Side-chain changes in a minibinder against a TOBE domain

The binder covered a surface of β-strands, together with a neighboring loop, on a TOBE domain-containing protein from Methylococcaceae. Such a surface offers backbone groups for strand pairing and side chains for packing.

Target sequence: MQLSTRNQWQGIVKAINHGSIVSEVTLEISPEVTVISIVSKAAVEALGLKVGSKAYALMKSTEVTLAVD

Starting design, a 91-residue minibinder: DVIIFVIEAKKGGRLKNAQMAISQENIIALFREVVEDVGDYRGLYEELRRWLYRRLDKIEREGASPDLVRRARAIADRAFARIRAEVDAAQ

Modelled complex:
């Protein structure tokens, strides 16, 4: 198992599910890897995110453990 | 912006790995950032809690490591206890 030192994952927004205050954004990195994140509805609007948008998941290594087979 | 991530790796529709970008500090920071904008402490608390625990339940059902899920739940429990204190103080 190898930990990535890169702090960013680029993908395409596959789905956005809105709640009352926050939205679940599904970002497809590859056909086999999906990042599912929670953001405010305000942030979705401010960033102009929609299905098909190119977007990044940005993470600090101290806040995330990543595993690659 | 601070985002909570669940990372899922699947092969042939079967979950092979799940990782979470989760820390007590991340959860608390997200809550504080968003609640300043919306002002609804209890609403945000309940929605964020519901989302996270449902996601953890889902990846557990899909075969994620029990130890990973237990550790993630413990982190979430501590974070939401701290957030609940802020919710109560705001009322």
């Amino acid at each position: 198992m190898q930990l990535s030192t890169r702090n960013q994952w680029q993908g395409i927004v596959k789905a956005i599910n809105h709640g009352s205050i926050v939205s679940e954004v599904t970002l497809e990195i590859s056909p086999e890897v999906t990042v599912i994140s929670i953001v405010s509805k305000a942030a979705v609007e401010a960033l102009g995110l929609k299905v098909g948008s190119k977007a990044y998941a940005l993470m600090k290594s101290t806040e995330v453990t990543l595993a690659v087979d | 912006d601070v985002i909570i991530f669940v990372i899922e790796a699947k092969k042939g529709g079967r979950l092979k790995n799940a990782q979470m970008a989760i820390s007590q500090e991340n959860i608390i920071a997200l809550f504080r950032e968003v609640v300043e904008d919306v002002g609804d402490y209890r609403g945000l608390y309940e929605e964020l809690r519901r989302w996270l625990y449902r996601r953890l339940d889902k990846i557990e059902r899909e075969g994620a490591s029990p130890d990973l899920v237990r550790r993630a739940r413990a982190i979430a429990d501590r974070a939401f206890a701290r957030i609940r204190a802020e919710v109560d103080a705001a009322q």

The binder's first strand paired with target residues E32 to I38, while its first two helices lay over the target's G19–V22 stretch and nearby strands. All structures and outcomes here were computed, so each statement about binding is a prediction and not a measurement. Each mutation was made in the binder, on the best design so far, and judged against that design.

1. E47D shortened a second-helix glutamate that lay against target G19 through V22 and hydrogen-bonded to the backbone of S20, I21 and V22. The mutation was predicted to be harmful. No reliable bound arrangement emerged, perhaps because aspartate, one carbon shorter, could not reach that backbone.

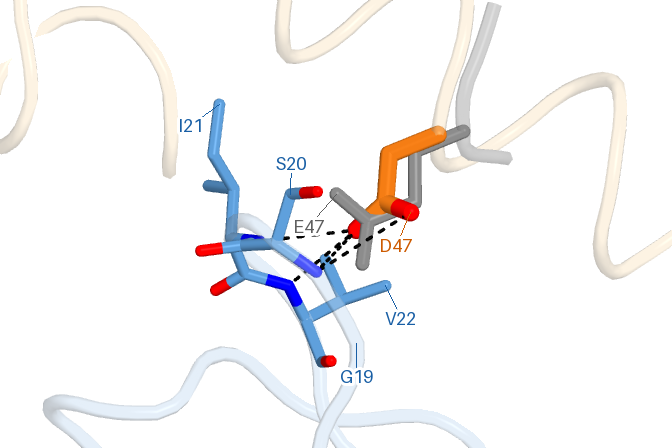
E47D beside target G19, S20, I21 and V22, with the old side chain gray, the new one orange and target residues blue. In every panel, a dashed line is a polar contact in that particular model; the description keeps to bonds found in a majority of the models.

2. D37L put leucine in place of a first-helix aspartate that grazed target A42. It was predicted to be harmless but brought no gain and was not kept. Leucine made no consistent target contact, so its hydrophobic surface probably had nothing to bury against.

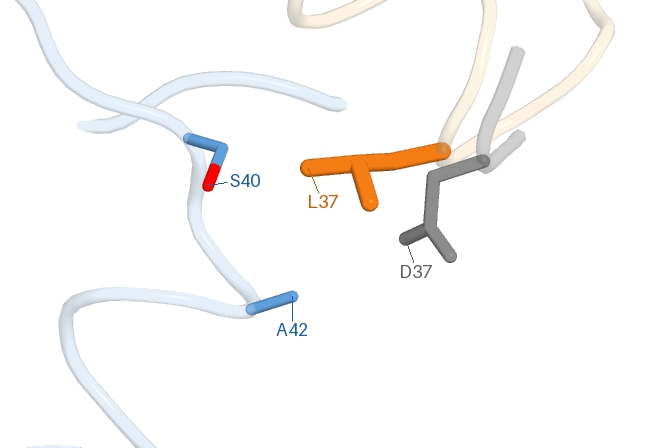
D37L near target S40 and A42.

3. E47Q removed the charge from the glutamate bonded to the target's S20–V22 backbone, while preserving its length. The calculation strongly disfavored it. The complex could not be modeled with confidence. Length alone seemed insufficient, plausibly because a carboxylate accepts hydrogen bonds from backbone NH groups more strongly than an amide does.

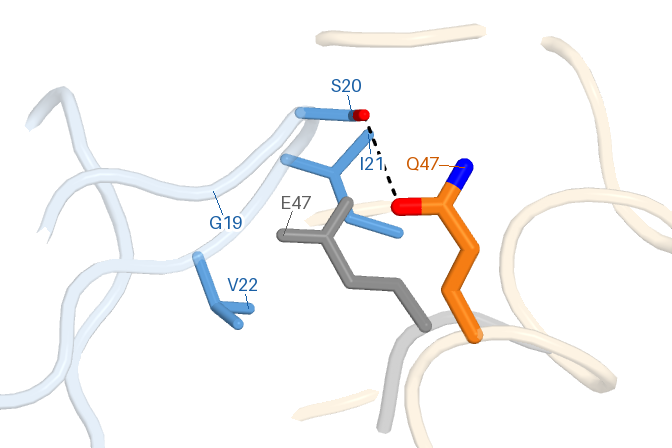
E47Q with target G19, S20, I21 and V22.

4. D37N turned the aspartate at the edge of target A42 into its amide. This was disfavored. Asparagine had no lasting target contact, although binder M20 gained a backbone hydrogen bond with target T65 and binder A21 met target M59. These contacts did not explain the result.

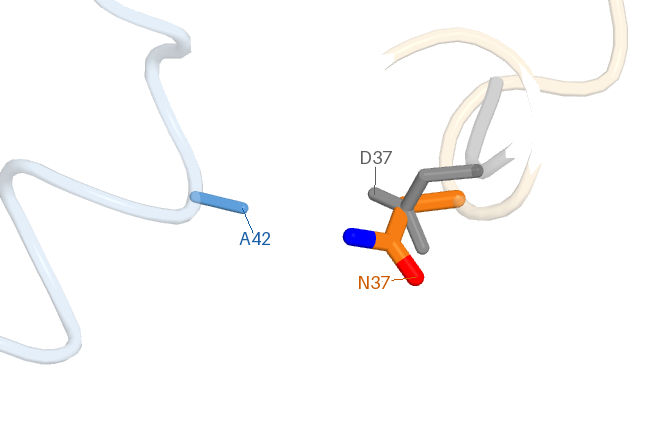
D37N near target A42.

5. Q19I replaced a second-strand glutamine that lightly touched target T65 and L66. The calculation was indifferent, and glutamine stayed. Isoleucine packed against target V64 and L66, binder M20 and I22 formed backbone bonds with target T65 and E63, and binder A21 contacted target M59. Extra contact along this flank apparently added little.

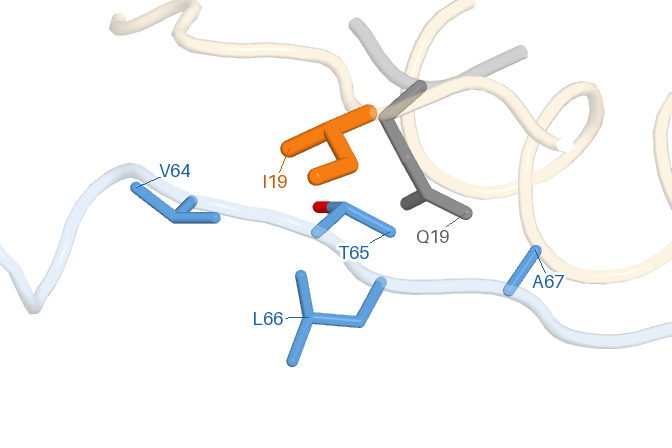
Q19I alongside target V64, T65, L66 and A67.

6. V6I enlarged a first-strand valine whose backbone paired with target I36. Predicted to be harmless but no better, it was set aside. The hydrogen bonding persisted, as might be expected when one β-branched, strand-forming residue replaces another.

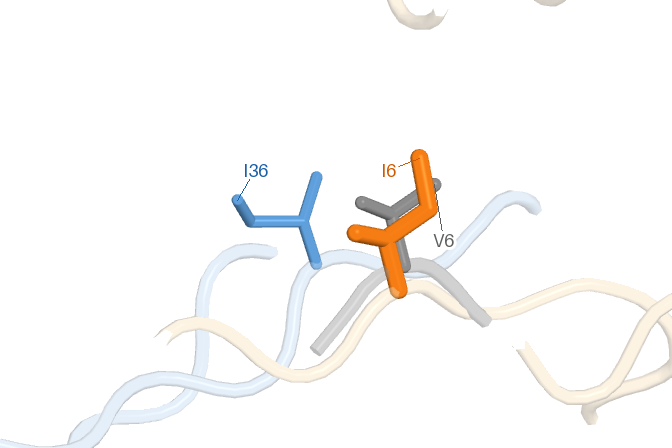
V6I opposite target I36.

7. I3H exchanged the isoleucine just before the first strand, which rested on target S37 and V39, for histidine. The mutation was predicted to be helpful and was carried forward. Histidine only brushed those residues, so closer packing did not account for the gain. A more polar side chain may have suited the neighborhood of the serine.

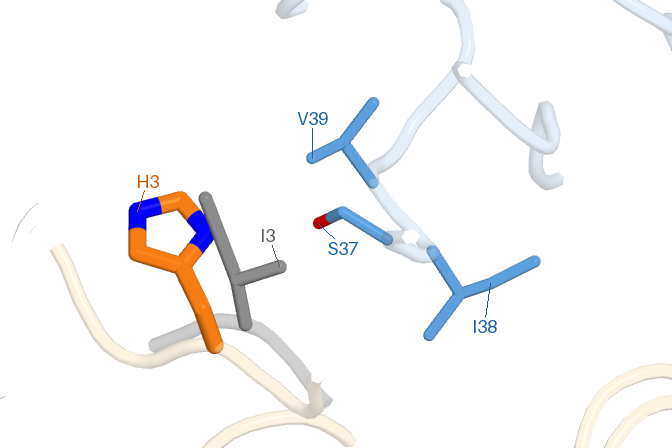
I3H with target S37, I38 and V39.

8. E8D shortened a first-strand glutamate that paired with the backbone of target T34 and leaned on target I36. The calculation disfavored it relative to the I3H design. Aspartate kept the backbone bond but lost the I36 contact. Its shorter reach and lower preference for strands could both have contributed.

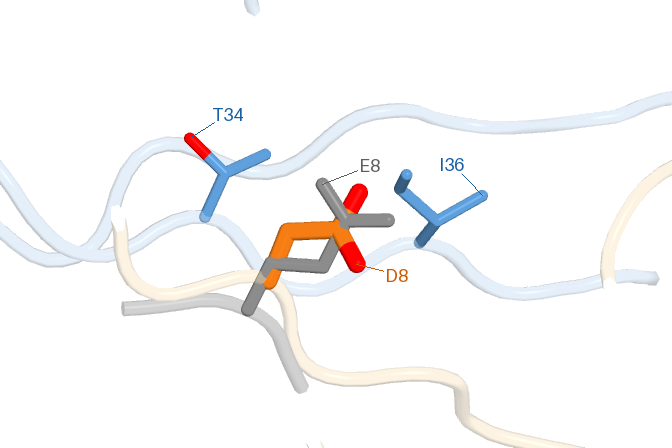
E8D next to target T34 and I36.

9. D40K reversed the charge of a binder loop residue that contacted target I21. The predicted effect was harmful. Lysine still touched I21, but binder E47 lost its hydrogen bond to the backbone of target V22, suggesting that a change in this loop could disturb the nearby glutamate.

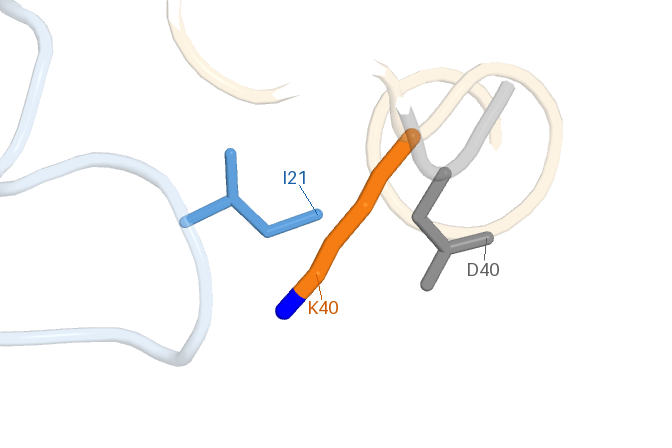
D40K beside target I21.

10. E47Q, now in the design carrying H3, again neutralized the glutamate that engaged target G19 through V22. It was disfavored by the calculation. Glutamine hydrogen-bonded to target S20 and to the backbone of I21 and V22, but lost the S20 backbone bond and the packing against G19 and S20. The amide appeared to be only a partial substitute for the carboxylate.

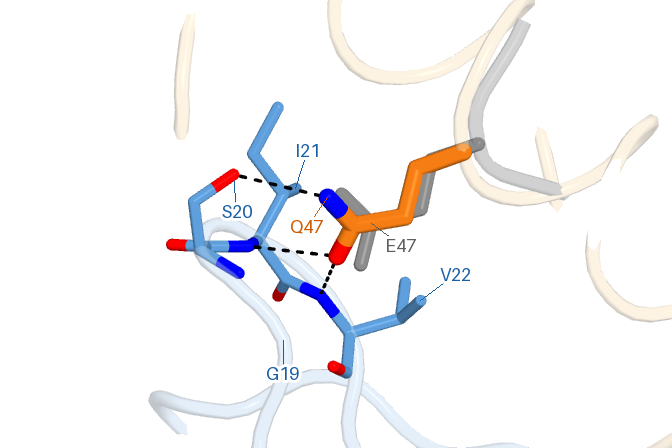
E47Q against target G19, S20, I21 and V22.

11. I4V trimmed one carbon from a first-strand isoleucine lying against target I38. This was predicted to be harmful. Valine still packed there and also made a backbone hydrogen bond with I38, so the contacts gave no clear cause. The smaller side chain may have filled the space less well.

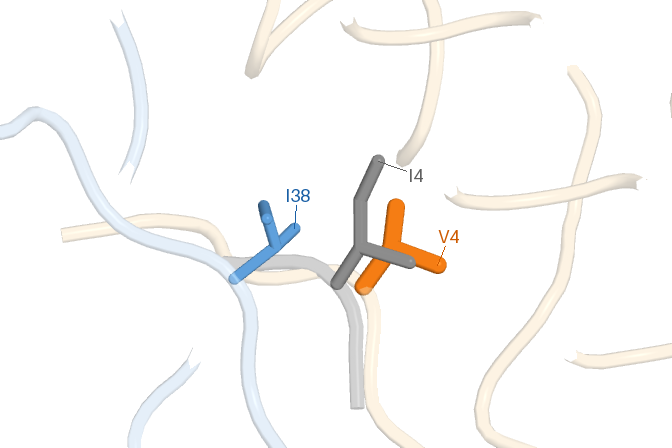
I4V opposite target I38.

12. L44Y introduced an aromatic ring where a second-helix leucine met target I21. It was predicted to be very harmful. The model gave no trustworthy placement of the binder. Tyrosine, bulkier and tipped with a hydroxyl, probably did not fit between the helix and the target loop.

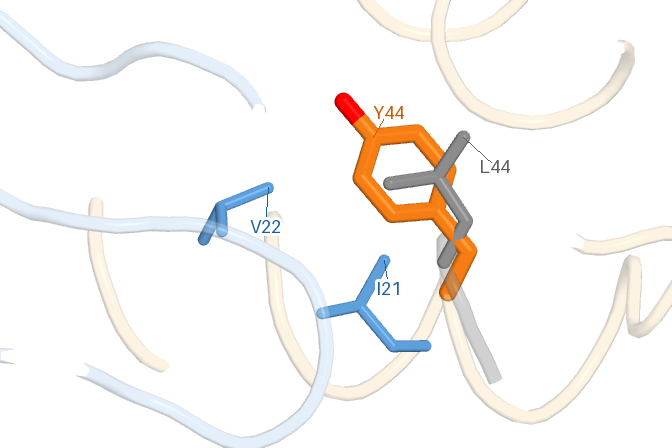
L44Y near target I21 and V22.

13. Q19R added a positive charge at the glutamine that, in this design, skimmed target V64 and T65. The prediction was essentially unchanged, and the mutation was not retained. Arginine made only glancing contact with target T65, L66 and A67, none of which offered an acidic partner.

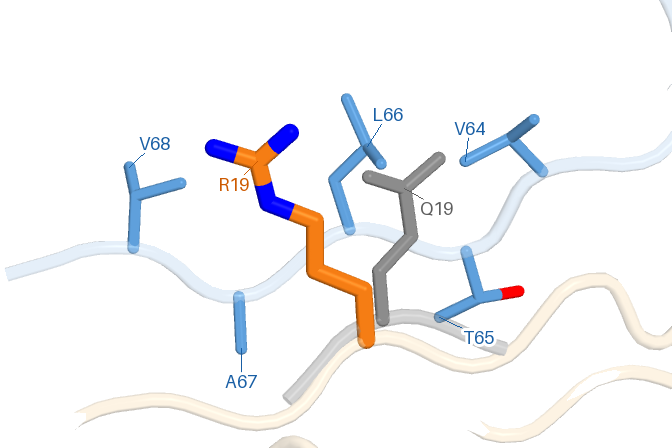
Q19R alongside target V64 through V68.

14. A21V enlarged a second-strand alanine that sat against target M59. The calculation disfavored the change. Valine touched both M59 and target E63, and binder L48 gained contact with target V22. The added contacts did not explain the loss, though a branched side chain might have crowded this spot.

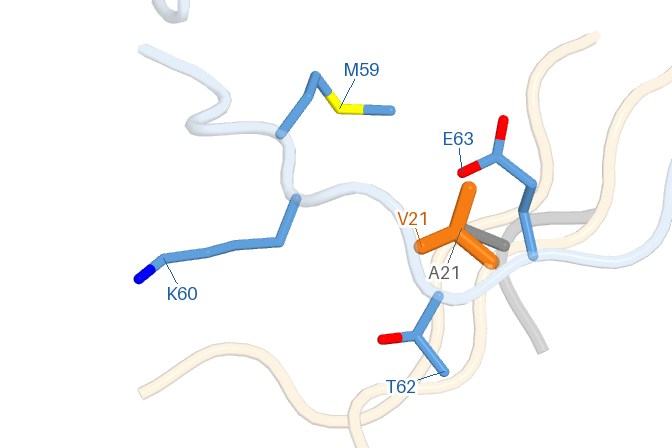
A21V with target M59, K60, T62 and E63.

15. W51F replaced a second-helix tryptophan that hydrogen-bonded to target E24 and packed against E24 and I38. It was favored by the calculation and joined I3H in the best design so far. Phenylalanine gave up the hydrogen bond but contacted target N17, G19, V22, S23, E24 and I38, suggesting that the smaller ring settled more fully into this patch. Elsewhere, binder H3 gained a hydrogen bond to target S37, and binder V6 and A21 met target I36 and E63, respectively, while binder I4 and L48 stopped packing against target I38.

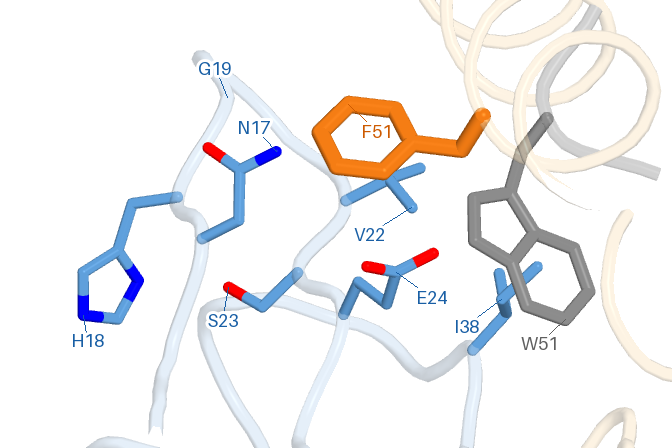
W51F among target N17, H18, G19, V22, S23, E24 and I38.

16. V34L lengthened a first-helix valine in contact with target S40. It was predicted to be harmful. Leucine touched the same serine and found no new partner, so the reason was unclear, although the extra bulk may have been hard to accommodate.

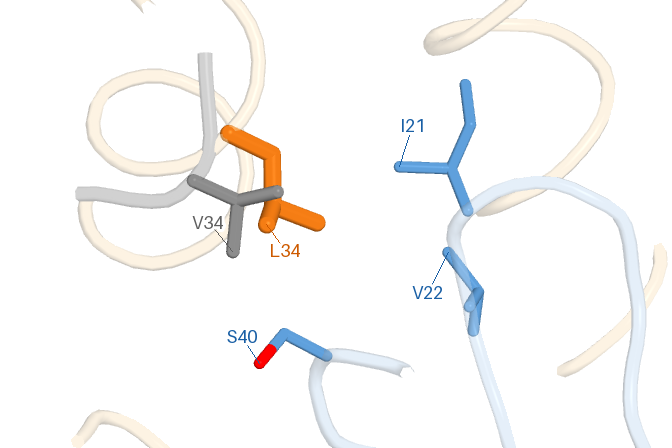
V34L near target I21, V22 and S40.

17. D1S swapped the binder's N-terminal aspartate, which only just reached target A43, for serine. The calculation favored it, and it was kept with I3H and W51F. Serine's contact with A43 was similarly faint. Removing a negative charge might have helped, but the contacts offered no explanation.

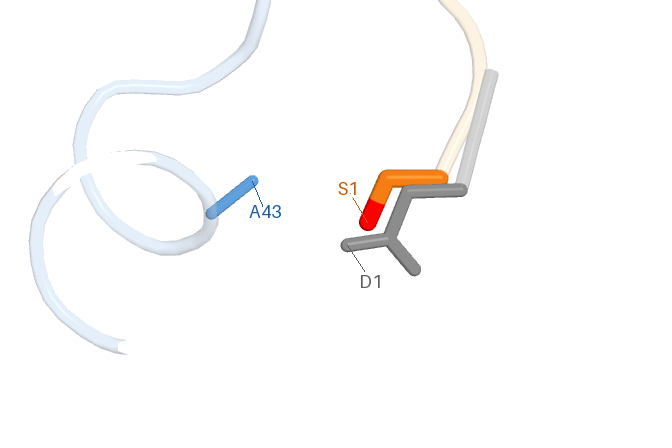
D1S beside target A43.

18. D37E extended the first-helix aspartate, which by now had no persistent contact with the target. It was predicted to be harmless, without a benefit, and was left out. Glutamate just brushed target A42, probably too lightly to matter.

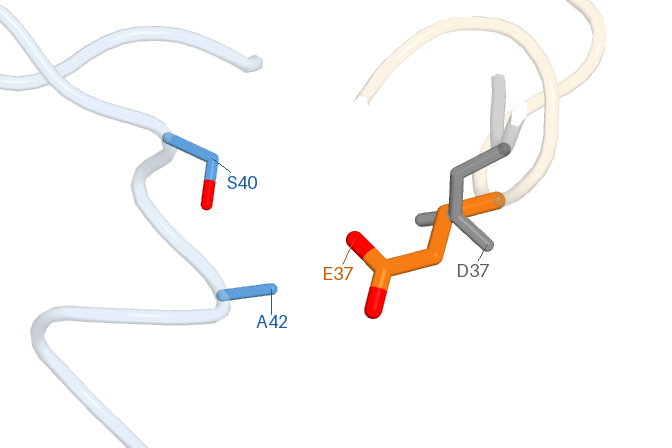
D37E near target S40 and A42.

19. V34L was repeated in the design carrying S1, where the valine still rested on target S40. Once more it was disfavored. Leucine reached target I21 as well as S40, binder E8 regained contact with target I36, and binder E47 added a hydrogen bond to target S20. These gains did not account for the outcome, and the two trials together suggested that valine's size suited the site better.

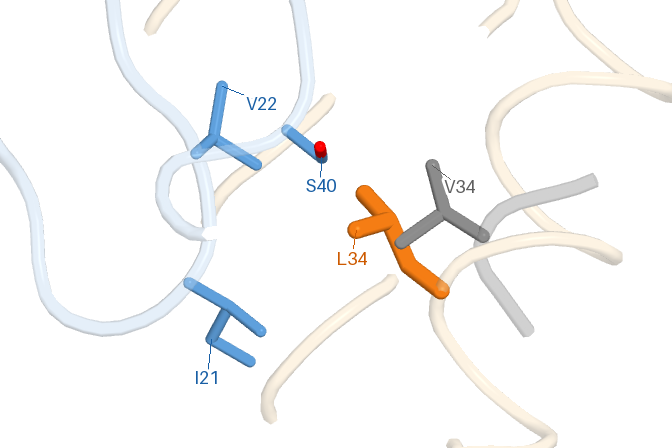
V34L with target I21, V22 and S40.

The best design overall carried D1S+I3H+W51F. The calculation strongly favored it over the starting design, and its interface was modeled with confidence.

Final sequence: SVHIFVIEAKKGGRLKNAQMAISQENIIALFREVVEDVGDYRGLYEELRRFLYRRLDKIEREGASPDLVRRARAIADRAFARIRAEVDAAQ

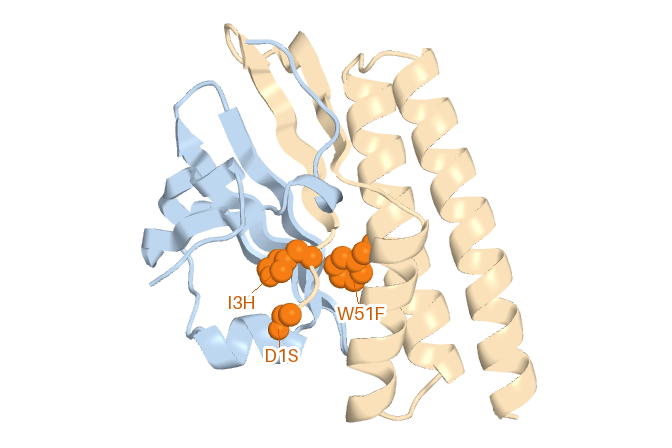
The whole final complex, with the target pale blue, the binder pale orange and side chains that differ from the start as orange spheres.

Taken together, the predictions favored a binder that paired a strand with the target and set a helix against the target's G19–V22 stretch. Binder I4, V6, E8 and K10 supplied backbone bonds to target I38, I36, T34 and E32, respectively. Along that strand, isoleucine was preferred to valine at position 4 and glutamate to aspartate at 8, while position 6 accepted valine or isoleucine. Binder F5 and I7, which covered target M59, and binder R55, which formed a salt bridge with target E24, were never varied.

On the binder's second helix, the predictions favored glutamate at 47 to bond with the target backbone, leucine at 44 against target I21, and phenylalanine at 51 on the patch around target V22, E24 and I38. At its N-terminus they favored serine at 1 and histidine at 3, next to target S37. They disfavored shortening or neutralizing binder E47, the bulkier residues tried at 21, 34 and 44, lysine at 40 and asparagine at 37. No substitution at the peripheral binder positions 19 and 37 improved predicted binding, even when it added contacts.